Designing a nanobody against a Pseudomonas response regulator

A glutamate projects from a helix of this Pseudomonas response regulator, bringing negative charge to a surface it shares with leucines and aromatic rings. Our binder is a 112-residue nanobody. All structures and binding effects described here are computed, and none has been measured.

The target, possibly one domain of the protein: MQNKALRILVADEQHFHSMKIERDLNLLGYYRVAPVQSLRDLLQLVEYGDVPIDVLIVNAALGIQDHFDLISLCRYATQIRHALVYGQDLPAGFSCSAPAGRKVRANPTCLPDAASLRALMAQVDPWNRHLRRETASVH

The starting nanobody: EVQLVESGGGLVQAGGSLRLSCVASGITSSLLKMAWYRQPPGNERDWVATIGYLSTSYADSVKGRFTVSRDNAKNTLYLQMNSLEPEDTATYYCWDPFRRIWGQGTLVTVSS

Predicted complex (target, then binder):
Amino acid sequence: MQNKALRILVADEQHFHSMKIERDLNLLGYYRVAPVQSLRDLLQLVEYGDVPIDVLIVNAALGIQDHFDLISLCRYATQIRHALVYGQDLPAGFSCSAPAGRKVRANPTCLPDAASLRALMAQVDPWNRHLRRETASVH
Amino acid sequence: EVQLVESGGGLVQAGGSLRLSCVASGITSSLLKMAWYRQPPGNERDWVATIGYLSTSYADSVKGRFTVSRDNAKNTLYLQMNSLEPEDTATYYCWDPFRRIWGQGTLVTVSS
Repeated sequence: MQNKALRILVADEQHFHSMKIERDLNLLGYYRVAPVQSLRDLLQLVEYGDVPIDVLIVNAALGIQDHFDLISLCRYATQIRHALVYGQDLPAGFSCSAPAGRKVRANPTCLPDAASLRALMAQVDPWNRHLRRETASVH
Repeated sequence: EVQLVESGGGLVQAGGSLRLSCVASGITSSLLKMAWYRQPPGNERDWVATIGYLSTSYADSVKGRFTVSRDNAKNTLYLQMNSLEPEDTATYYCWDPFRRIWGQGTLVTVSS
């Protein structure tokens, strides 16, 4: 069974960014996708939410004005199981300074494309990895 | 290397006020969830206050007298202590539960 129950959160101030990411995820079979347009709303879900976030896809720019460390949030918050942090505002030494681990991934592009989202979901969704492998074998 | 450094302690008369600071030093260290503890002379460390992402909480003994706050731009945690009592005499420590590090402490002495 595909894991359609995965809860995906897209955190970006620009609405059309969230719309594009959601469309690309829908094409991959993931429909539990919710947008968040502010740091405060993200933090409310992390601090007060009852249900963990399976995948957080967050624009690095979201925390800049408040000097908020999104990388540490993604790394340490138990309510966030996996994260992709994207944007041109990523620290230049992100992969060299502290290990992000497999929990937190970085994408230095302005907006993750469909291929990047496919690769992300293949790594975080064991059912999707299983189904992709079986489909490729039929090829 | 990340270190927590407290300051602002000292000798104060009962009823007075002090403001403690805790600065994270090191490369890029942000204070996310943090806490204040205190250790009275000859006793164990007691929880004082916690600051979360959006919320704060306090031990009953300090509610209404102490206020915790944070300045993310300065990477600094504060504890404003008002209406101090001799029972507040202790070494005060900041605690980072994610990195599991303590500061070195700052001594507060409240005299009658």

Numbering is sequential along each chain, with no antibody scheme, which makes the glutamate Glu47. Mutations are always in the nanobody. Each candidate is made from and compared with the template, the best design so far, and replaces it only if predicted to bind better.

Problem: In CDR1, Ser30 rests against the target's Asp69, and Leu32 against its Phe68 and Ser72. What does S30Y/L32Y do?

Solution: The candidate is predicted to bind worse, so the template stays. It has no reliable pose. Two large rings may crowd this patch, though neither can be blamed alone.

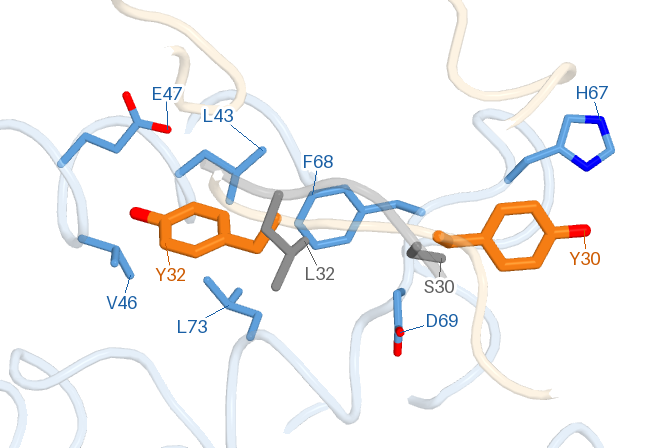
S30Y/L32Y near the target's His67, Phe68 and Asp69, with old side chains gray, new ones orange and target residues blue. In every panel, a dashed line is a polar contact in that particular model; the text counts only contacts that most of the models share.

Problem: Leu54 in CDR2 lies against the target's Leu43, Gln44 and Tyr48, and its backbone hydrogen-bonds to Glu47. How does L54W fare?

Solution: Binding is far less likely, by the model, and no convincing complex forms. Tryptophan is probably too bulky to fit while keeping the backbone beside Glu47.

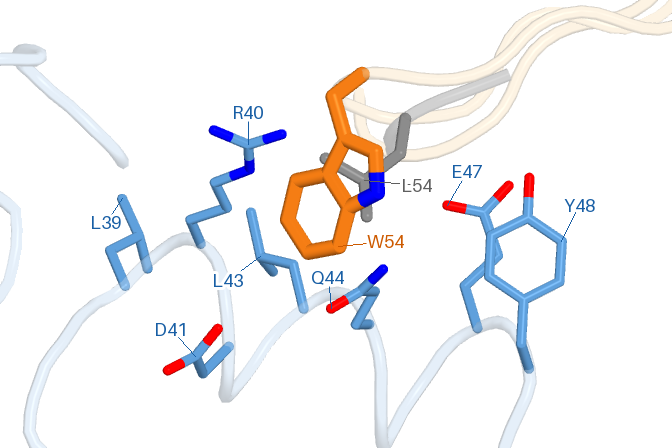
L54W with the target's Leu43, Gln44, Glu47 and Tyr48.

Problem: Ser55 in CDR2 hydrogen-bonds to the target's Glu47. Can tyrosine, in S55Y, do the same job?

Solution: This candidate is predicted to bind far worse, and its position is uncertain. Tyrosine carries its hydroxyl much farther from the backbone, probably too far to replace serine's.

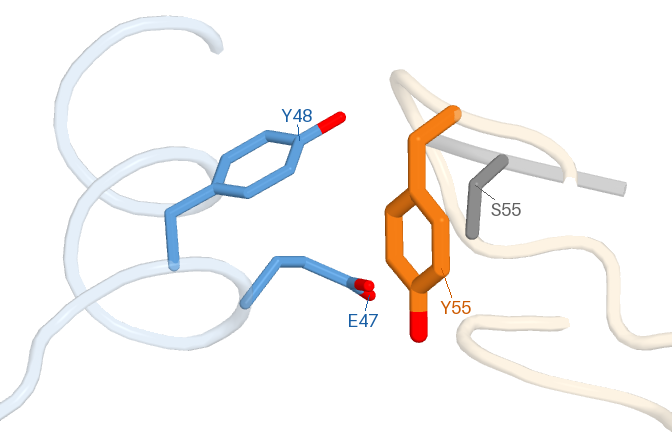
S55Y beside the target's Glu47 and Tyr48.

Problem: Return to Ser30, on the target's Asp69, and Leu32, on its Phe68 and Ser72. What about S30V/L32I?

Solution: Predicted binding is worse, with no settled pose. Valine removes a hydroxyl next to an acid, and isoleucine moves a branch closer to the backbone. Either could be responsible.

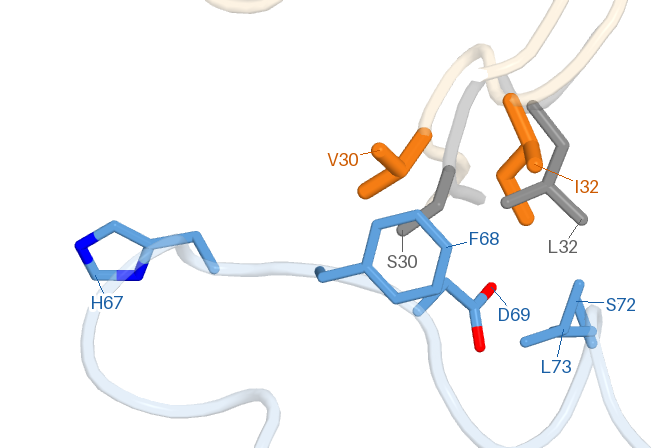
S30V/L32I near the target's Phe68, Asp69 and Ser72.

Problem: Gly52 in CDR2 only grazes the target's Glu47. What happens with G52Y?

Solution: The model finds binding about equally likely, and the template is kept. The nanobody docks differently, with Tyr52 brushing the target's Ala77, Thr78 and Gln79, so the tie does not show that a ring fits the original pose.

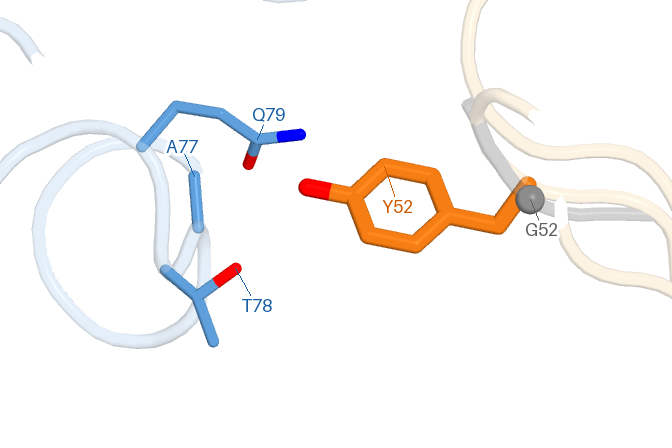
G52Y with the target's Ala77, Thr78 and Gln79, the old binder laid onto the new pose.

Problem: Ser30 sits against the target's Asp69. How does S30D change things?

Solution: The nanobody is predicted to bind far worse and cannot be placed with confidence. Repulsion between neighboring carboxylates is a likely contributor.

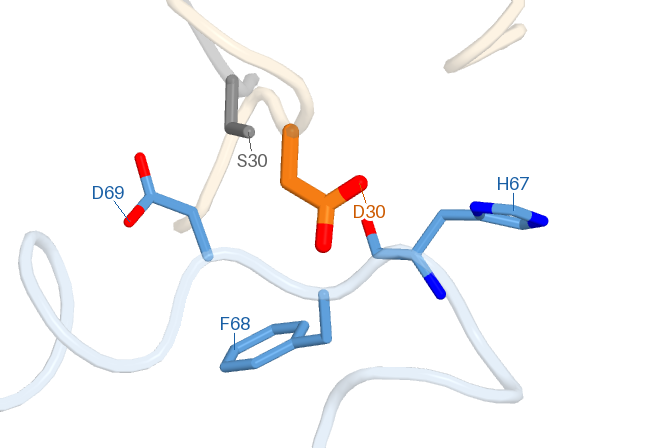
S30D beside the target's His67, Phe68 and Asp69.

Problem: Thr28 in CDR1 just reaches the target's Asp69, while Ser55 hydrogen-bonds to its Glu47. What follows from T28Y/S55E?

Solution: By the model, this candidate is less likely to bind, and its pose is unresolved. Glu55 would put an acid where Glu47 had a hydrogen-bond donor, but the ring at 28 may also matter.

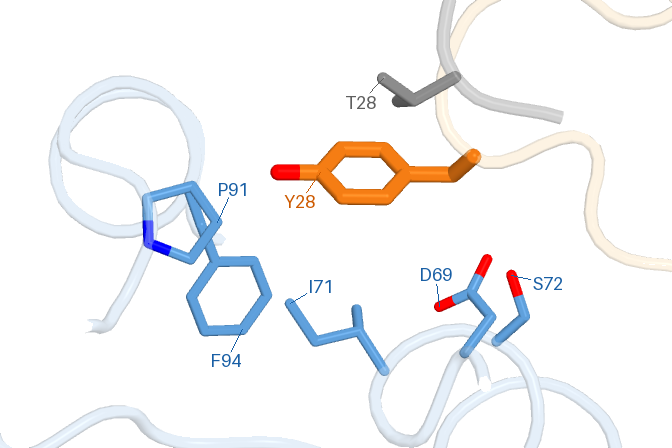
T28Y near the target's Asp69, Ile71 and Ser72.

Problem: S55G removes the side chain that hydrogen-bonds to the target's Glu47. What is the effect?

Solution: It is predicted to bind worse, without a dependable pose. Glycine adds no bulk, so crowding alone cannot explain the losses here. The missing hydroxyl is the likelier common cause.

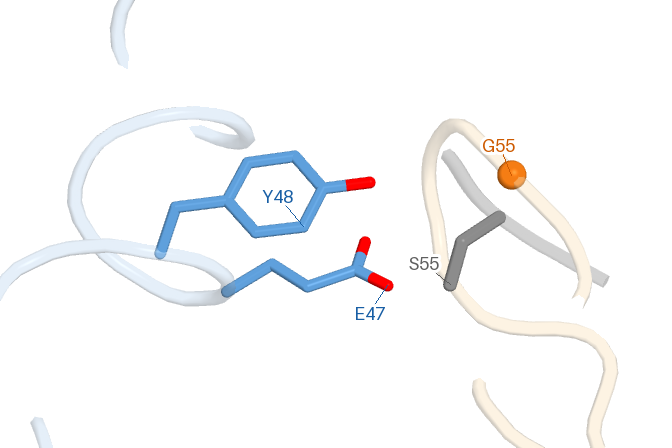
S55G with the target's Glu47 and Tyr48.

Problem: S30N puts a neutral amide where serine meets the target's Asp69. How does it compare?

Solution: Binding becomes less likely, by the model, and the docking is uncertain. Since an uncharged polar group also loses ground, serine's small size probably matters too.

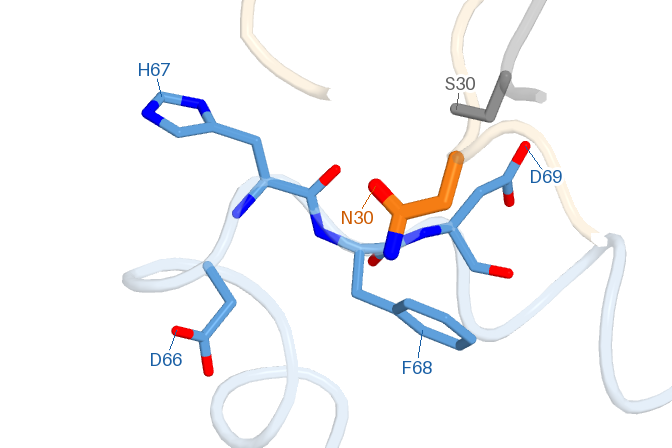
S30N near the target's Asp66, His67, Phe68 and Asp69, the variant laid onto the earlier design's pose.

Problem: Ser55 hydrogen-bonds to Glu47, next to the target's Tyr48. What does the ring of S55F do there?

Solution: The prediction is for worse binding, with no clear placement. Like the other replacements here, phenylalanine lacks a hydroxyl close to the backbone, which Glu47 seems to need.

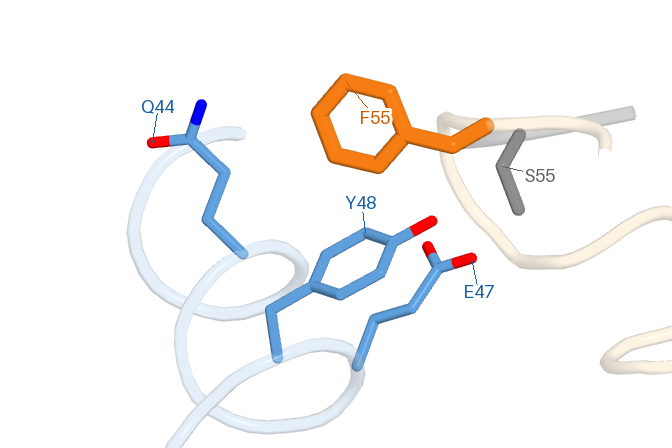
S55F with the target's Gln44, Glu47 and Tyr48.

Problem: Tyr53 in CDR2 nestles against the target's Leu43, Val46, Glu47 and Leu73, with a backbone hydrogen bond to Glu47. What comes of Y53D?

Solution: This candidate is predicted to bind worse, leaving the starting design as the template. No trustworthy pose emerges. Aspartate presumably leaves the hydrophobic patch uncovered and brings like charge toward Glu47.

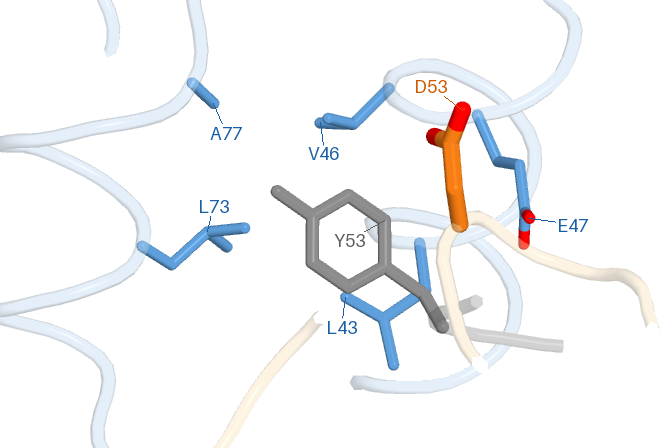
Y53D among the target's Leu43, Val46, Glu47 and Leu73, the variant laid onto the earlier design's pose.

Problem: Thr28 makes only glancing contact with the target's Asp69. What does T28G do?

Solution: It is predicted to bind better and becomes the template. Gly28 merely brushes the target's Ser72, but its neighbors adjust. Ser30 gains a hydrogen bond to Asp69, and Leu32 exchanges contact with the target's Phe68 for Tyr76. Glycine's flexibility may let CDR1 settle more comfortably.

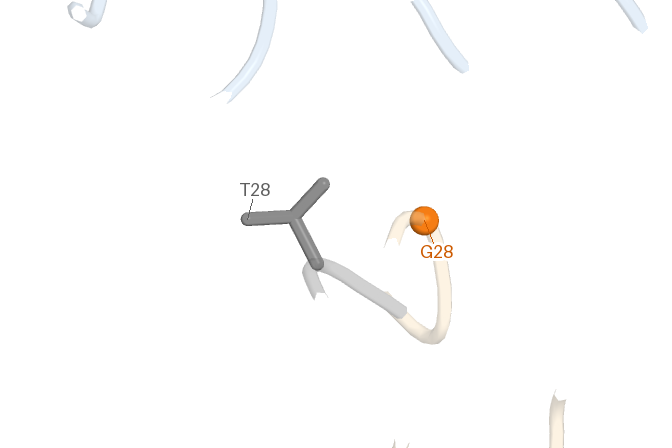
T28G with the old binder laid onto the new pose, and no target residue near enough to draw.

Problem: Phe98 in CDR3 leans on the target's Tyr76. How does F98L fare?

Solution: The model finds binding more likely, so F98L joins T28G in the template. Leu98 still leans on Tyr76. A ring is evidently unnecessary, but the contacts do not explain the gain.

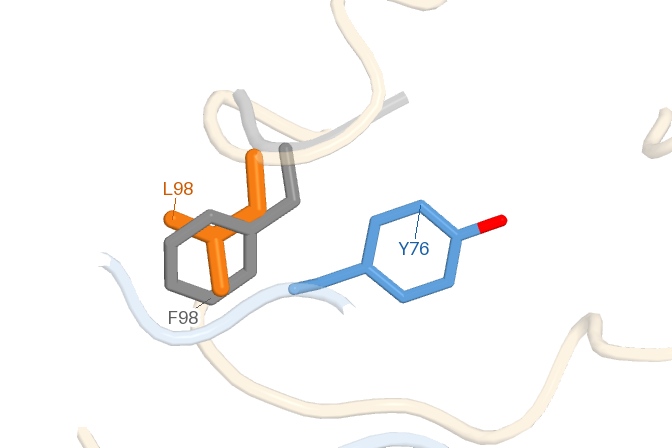
F98L beside the target's Tyr76.

Problem: Ser29 in CDR1 has no lasting contact with the target. Does S29A make a difference?

Solution: Predicted binding is essentially unchanged, and the template keeps serine. Ala29 also stays clear of the target, which probably explains the tie.

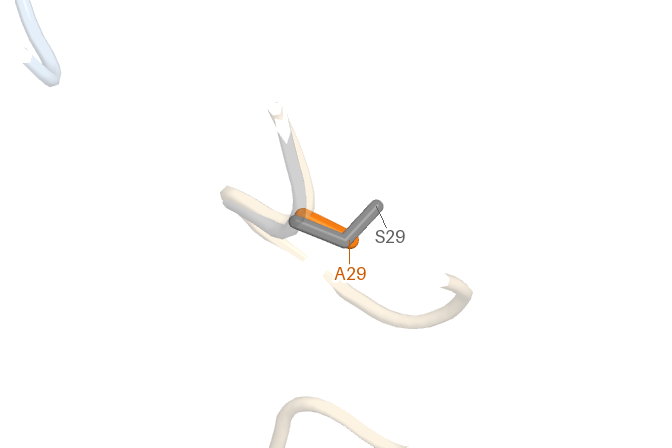
S29A, with no target residue near enough to draw.

Problem: Gly52 grazes the target's Glu47. Leu54 now contacts its Leu43 and Gln44, still hydrogen-bonding to Glu47 through the backbone. What does G52R/L54V do?

Solution: The candidate is predicted to bind better, and both mutations are kept. Arg52 lies against Glu47 and forms a salt bridge with it. Val54 retains the backbone bond and touches the target's Arg40, Leu43, Gln44, Glu47 and Tyr48. Charge pairing and a closer fit may both help, but their contributions cannot be separated.

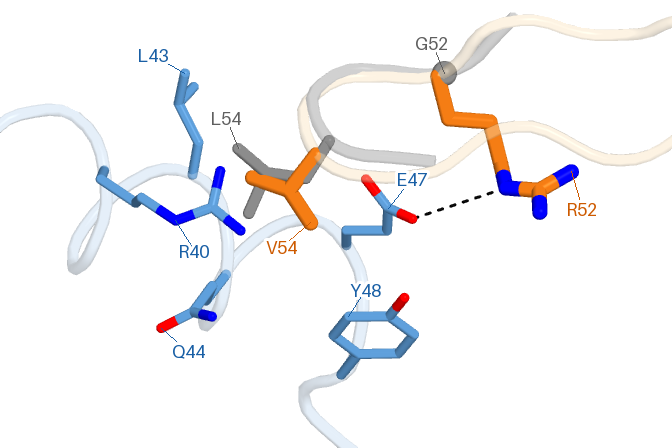
G52R/L54V with the target's Arg40, Leu43, Gln44, Glu47 and Tyr48.

The best design overall carries T28G/G52R/L54V/F98L. It is predicted to bind far better than the starting nanobody, and its modelled interface is confident.

Its sequence: EVQLVESGGGLVQAGGSLRLSCVASGIGSSLLKMAWYRQPPGNERDWVATIRYVSTSYADSVKGRFTVSRDNAKNTLYLQMNSLEPEDTATYYCWDPLRRIWGQGTLVTVSS

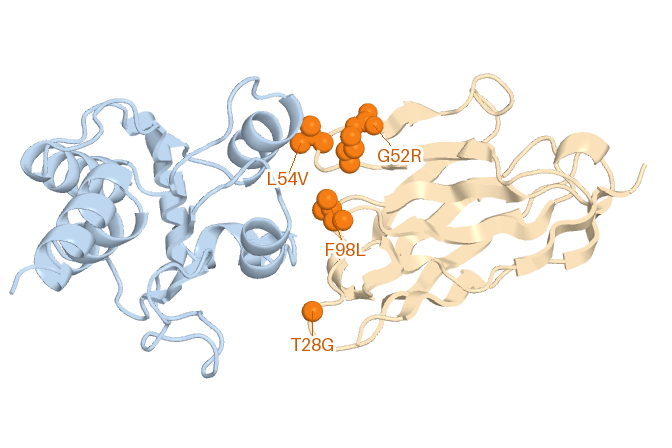
The final complex, with the target pale blue, the binder pale orange and side chains that differ from the start as orange spheres.

The predictions favor a binder that surrounds the target's Glu47 with partners: serine at 55, backbone hydrogen bonds from 53 and 54, and arginine at 52. They favor tyrosine at 53 to cover the target's Leu43, Val46, Phe68 and Leu73, and a compact hydrophobic side chain at 54, although Val54 and Arg52 are supported only as a pair.

In CDR1, the predictions favor glycine at 28, serine at 30 to hydrogen-bond with Asp69, and leucine at 32 against the target's Phe68, Ser72, Leu73 and Tyr76. Tyr76 also meets the binder's Arg99 and position 98, where leucine is preferred to phenylalanine. The framework contributes through Asn72 and Ala73, which touch the target's His67, with Asn72 also hydrogen-bonding to the backbone of its Asp66. What the predictions disfavor is an acid facing Glu47 or Asp69, tryptophan at 54, and every tested replacement of Ser30 or Ser55.